Mutating a helical minibinder against a viral lysozyme

The starting design was a 76-residue minibinder that laid two helices against a viral lysozyme. All structures and binding changes described here came from a model's predictions, and none was measured.

Target sequence: MYTQLKERIKQHEGFRRSIYSDSLGFATIGYGHLVLPTDNFVEGVEYTKEELDAVFDNDFQIALTSAQELLEEIEVPETVLGVIVEMCFQLGKPRVMKFKKMWAAIEQQDWNTAANEMIDSAWHKQTTSRCEELAETMRSA

Starting binder: QLEKIITFLRGYRDWYREALKRLRKLKEKKKKAKKKKDDDSDDEIDDLSIKIESSEDRIEHMEILYERDLFKLLAQ

Helix 1 rested F8, Y12, W15 and A19 on a patch formed by the target's F26, P37 and T38. Helix 2 ran from target Q126, past L24, toward L36 and I62. Along the way, binder R58 formed a salt bridge with target D22, while binder D57 and E60 faced the target's basic R95 and K98. This design was the first baseline.

1. Next to the baseline, the Y12M+L65Y variant was predicted to bind worse. The new Y65 settled against target L36 and I62, which the leucine had only grazed, but M12 scarcely reached target P37, and binder W15 lost that proline too. The loss of aromatic packing may have outweighed the gain, though the two mutations were not separated here.

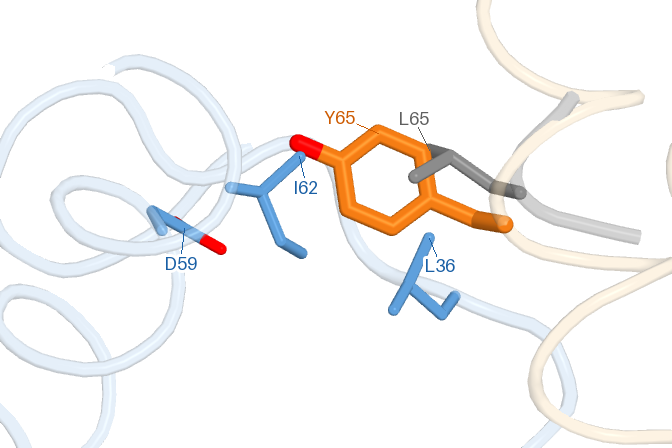
Binder L65Y, with the old side chain in gray, the new one in orange and target L36, D59 and I62 in blue. Each close-up shows one of several predicted models, with close polar atoms joined by dashes; the text counts only contacts that most of the models share.

2. As for K51F, the binder ended up binding worse in the model. The lysine had lain against target L24, whereas the phenylalanine only brushed it. A flexible chain probably followed this loop better than a rigid ring, and a new contact between binder M62 and target P37 did not compensate.

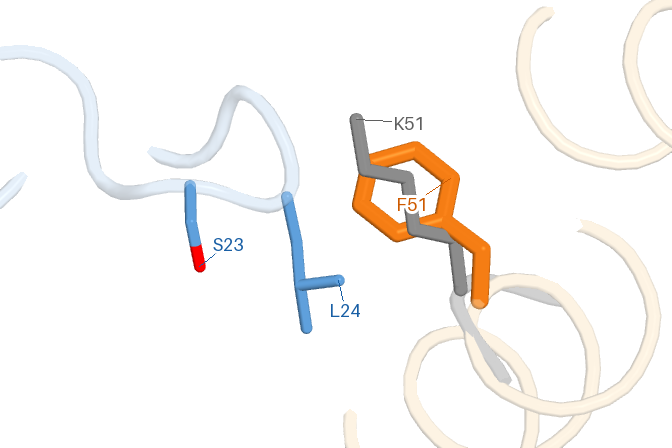
Binder K51F beside target S23 and L24.

3. The model suggested that M62I left recognition of the target about the same. The shorter, branched side chain held target L34 but gave up L36, and binder D69 lost its hydrogen bond to target T38. Those losses appeared tolerable, but the mutation was not kept.

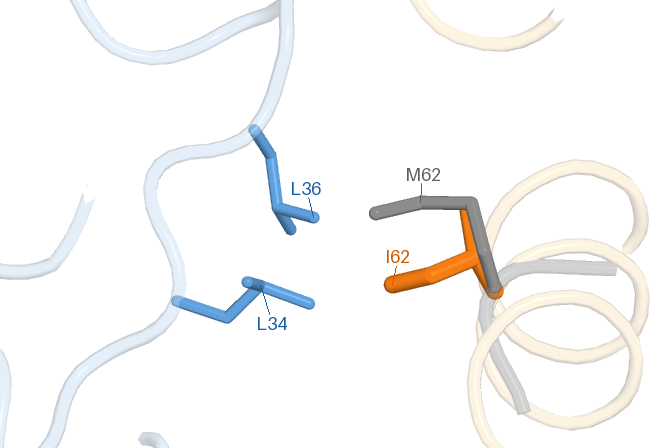
Binder M62I with target L34 and L36.

4. Introducing R22Y brought a large decline in predicted binding. The arginine had leaned on target G25 and donated a hydrogen bond to its backbone; the tyrosine lay against target L24 instead. Ring packing seemed a poor substitute for that polar link.

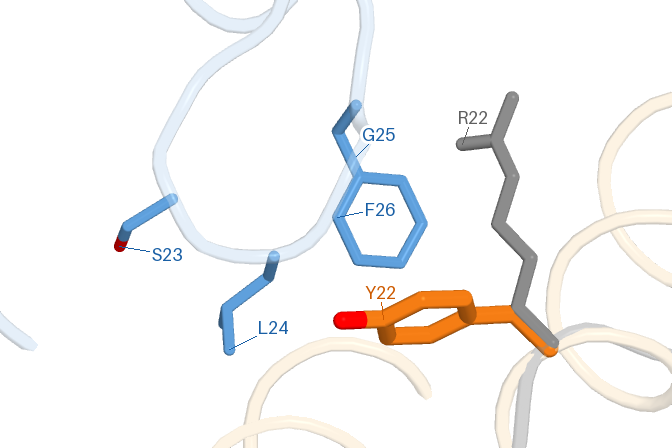
Binder R22Y near target S23, L24, G25 and F26.

5. The G11Y variant was expected to show far weaker binding than the baseline. Where glycine had skimmed target P37, tyrosine covered L36 and P37 and hydrogen-bonded to the V35 backbone. Binder F8 gained contact with P37 while W15 lost it. The added contacts did not explain the result, although the bulky ring may have crowded out the tryptophan.

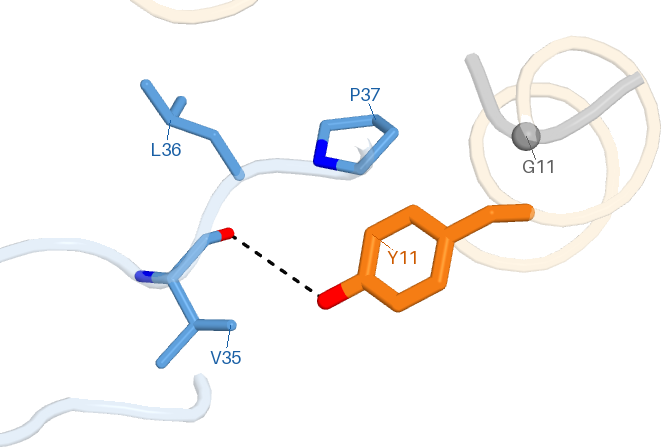
Binder G11Y alongside target V35, L36 and P37.

6. The model estimated that R58N+R68F did not appreciably change binding. N58 kept target F26 but lost L34 and the salt bridge to D22, and F68 made only glancing contact with target I62, where the arginine had packed. The contacts left the even outcome unexplained, and the baseline stood.

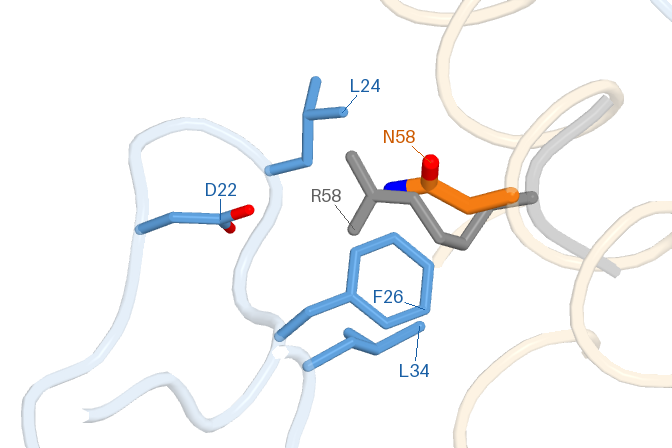
Binder R58N among target D22, L24, F26 and L34.

7. Compared with the baseline, A19R+E53Y was predicted to bind far worse. Binder A19 had sat against target F26, and E53 had just reached target A122. The variant could not be placed reliably, so its contacts were unknown. Either larger side chain might have disturbed the fit.

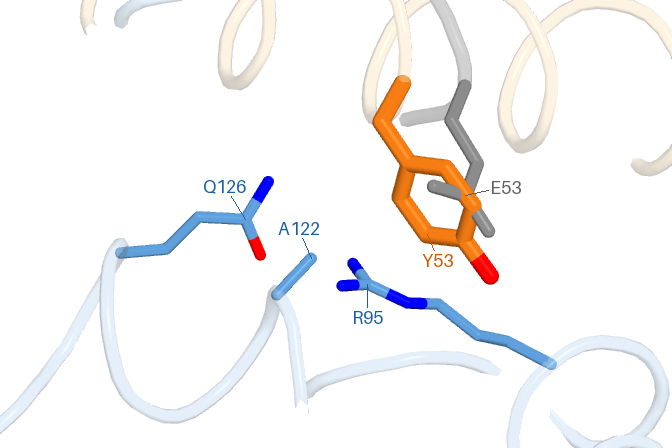
Binder E53Y, laid onto the earlier design's pose, with target R95, A122 and Q126.

8. With G11Y+E60G, modelled binding ended up far weaker, and no trustworthy arrangement of the complex emerged. G11Y had already been costly alone. E60G also removed the side chain that had touched target P94 and paired with K98, and glycine tends to loosen helices, but its share of the damage was unclear.

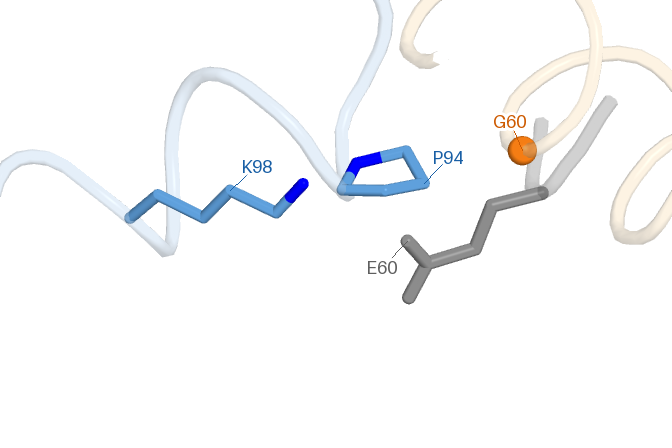
Binder E60G opposite target P94 and K98.

9. The model suggested that D46E+Y66A enhanced recognition of the target. D46 had made no lasting contact, whereas glutamate, one methylene longer, formed a salt bridge with target K125. Binder position 66 had no stable target partner before or after. The extra reach was a plausible explanation, though neither mutation was tested alone. Both were carried forward as the new baseline.

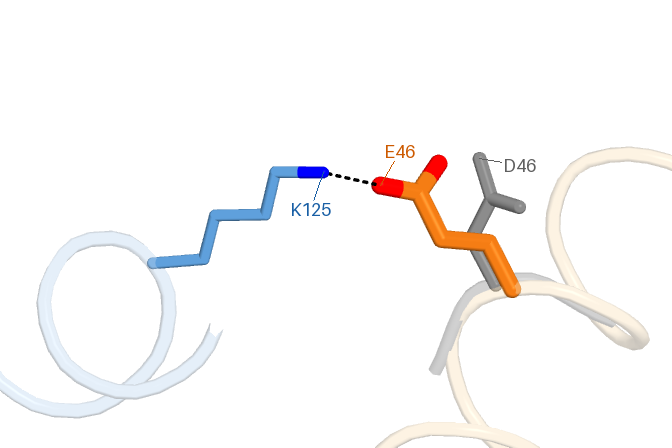
Binder D46E with target K125.

10. Adding H61K gave a decline in computed binding. The histidine had rested on target G92 and P94. Lysine kept G92 and hydrogen-bonded to the backbone of target F89, but left P94. Elsewhere, binder M62 picked up target P37 and binder R68 lost target I62. The compact ring may have suited this spot better than a positive charge so near target K93.

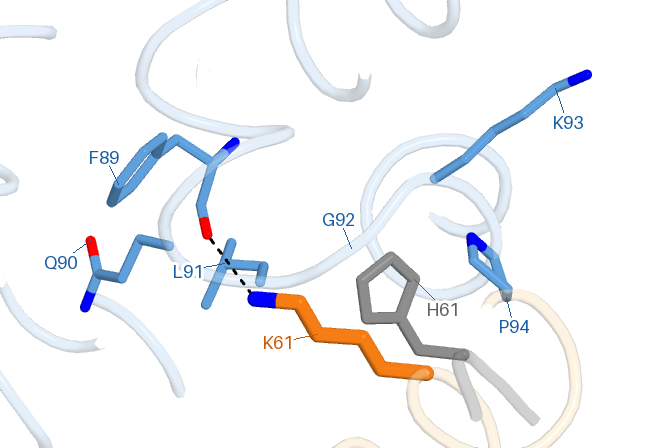
Binder H61K beside the target stretch from F89 to P94.

11. The Y12M variant was expected to bind more weakly than the baseline. Methionine still packed against target P37, and binder M62 gained that contact, but binder W15 lost it, as in variant 1. The tyrosine ring therefore seemed to help seat its tryptophan neighbour on the proline.

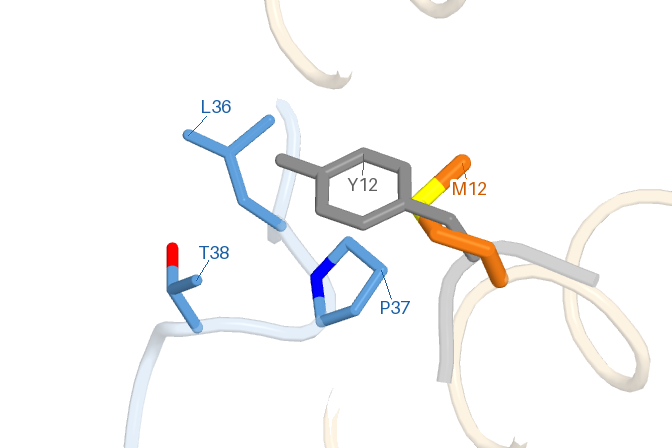
Binder Y12M near target L36, P37 and T38.

12. The model estimated that D57E+E60R diminished binding. E57 still paired with target R95, but both salt bridges to target K98 disappeared, and R60 put a positive charge beside that lysine. Binder positions 60 and 61 came off target P94, H61 also left target G92, and binder L65 left target I62. Charge repulsion was a likely contributor, although the longer acid at 57 may have shared the blame.

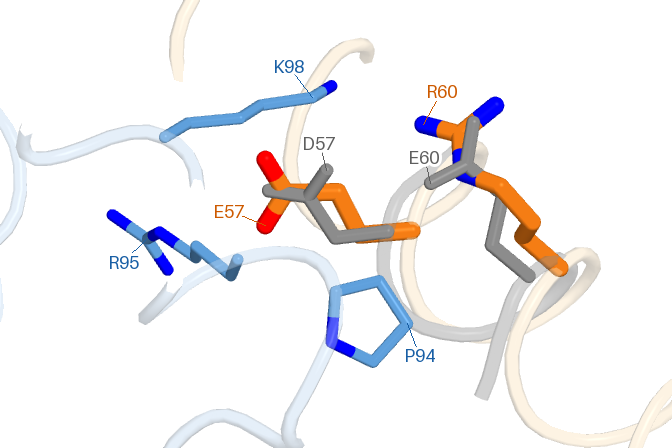
Binder D57E+E60R facing target P94, R95 and K98.

13. Set against the baseline, W15K+R58F bound far worse in the prediction. W15 had spanned target F26 and P37, while R58 had paired with target D22 and leaned on F26 and L34. The variant had no dependable placement. Since position 58 had tolerated asparagine in variant 6, suspicion fell on the lost tryptophan, without proof.

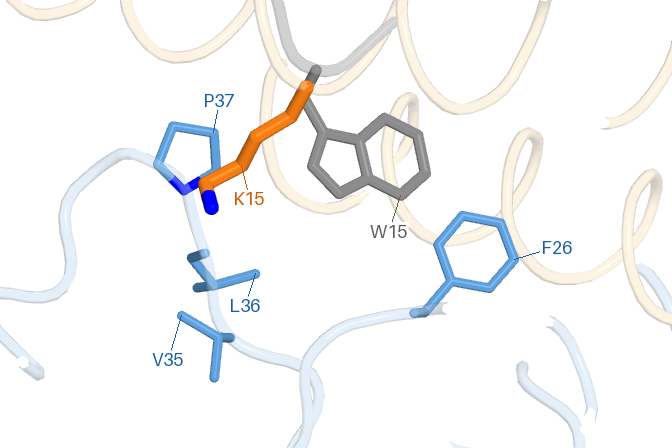
Binder W15K, laid onto the earlier design's pose, with target F26, V35, L36 and P37.

14. As for R58K, the binder ended up with better predicted binding. Lysine preserved the salt bridge to target D22 and the packing against F26 and L34, while binder R22 gained a hydrogen bond to the backbone of target L24. The slimmer cation perhaps let the helices settle more comfortably there. This variant became the baseline.

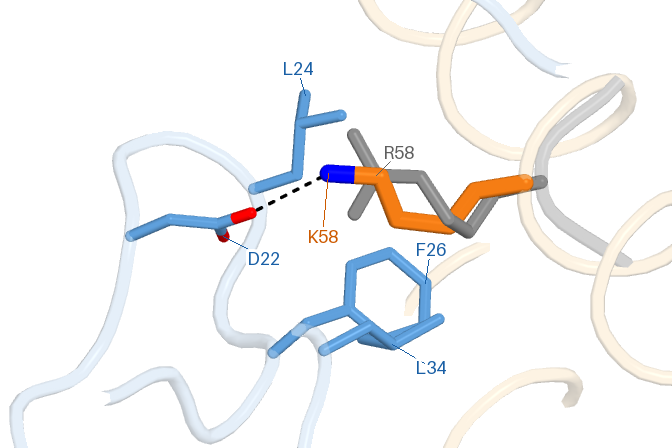
Binder R58K among target D22, L24, F26 and L34.

15. The model suggested that I50V+I64T greatly hindered recognition of the target. V50 retained target Q126 but lost K125, T64 retained target P94 but lost K93, and binder R22's bond to target L24 vanished. Each isoleucine had probably covered the hydrocarbon stem of a target lysine, though the cost could not be divided between them.

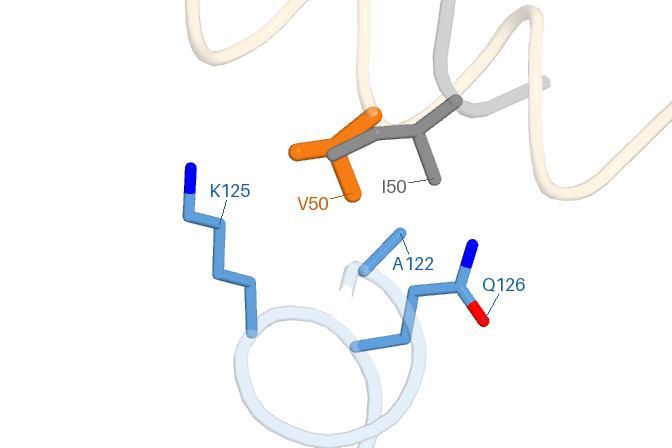
Binder I50V near target A122, K125 and Q126.

16. Introducing Y12M+H61K produced a decline in predicted binding, as each mutation had alone. M12 stayed on target P37, and K61 kept target G92 and again bonded to the F89 backbone. However, binder W15 lost target P37, D57 lost its bridge to target K98, and K58 left target L34. The added hydrogen bond apparently could not offset these wider disturbances.

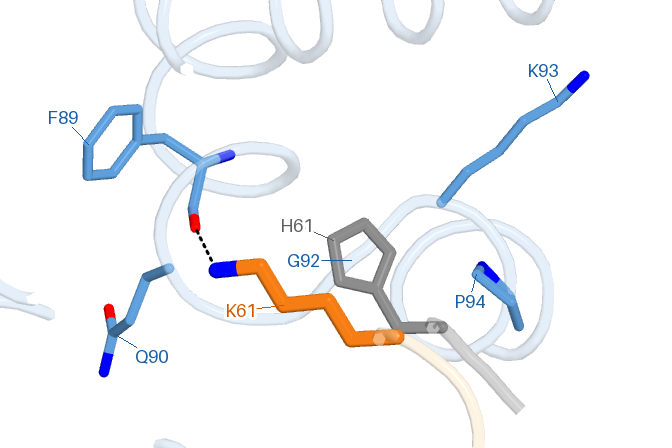
Binder H61K with target F89, Q90, G92, K93 and P94.

The best design overall carried D46E+R58K+Y66A. It was predicted to bind far better than the start, with a confidently modelled interface.

Final binder: QLEKIITFLRGYRDWYREALKRLRKLKEKKKKAKKKKDDDSDDEIEDLSIKIESSEDKIEHMEILAERDLFKLLAQ

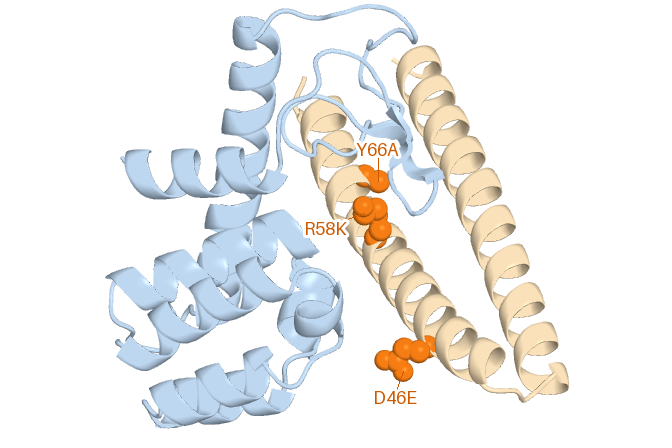
The whole final complex, with the target pale blue, the binder pale orange and the side chains that differ from the start as orange spheres.

On helix 1, the predictions favored aromatic Y12 and W15 over the target's P37 and F26, glycine at 11, and an arginine at 22 that could bond to the target backbone. A small residue at 19 probably suited the fit too, though it was changed only in a pair.

On helix 2, they favored charges complementary to the target's: glutamate at 46 for K125, acids at 57 and 60 for R95 and K98, and lysine over arginine at 58 for D22, although that last bridge did not appear indispensable. Packing was best served by binder K51 against target L24, histidine at 61 against target G92, and the isoleucine pair at 50 and 64, while position 62 accepted methionine or isoleucine. The predictions argued against aromatic rings at 11, 22 or 51, added positive charge around 60 and 61, and trimming both isoleucines. New contacts were no guarantee of better modelled binding, especially when W15 lost its place on the target's proline.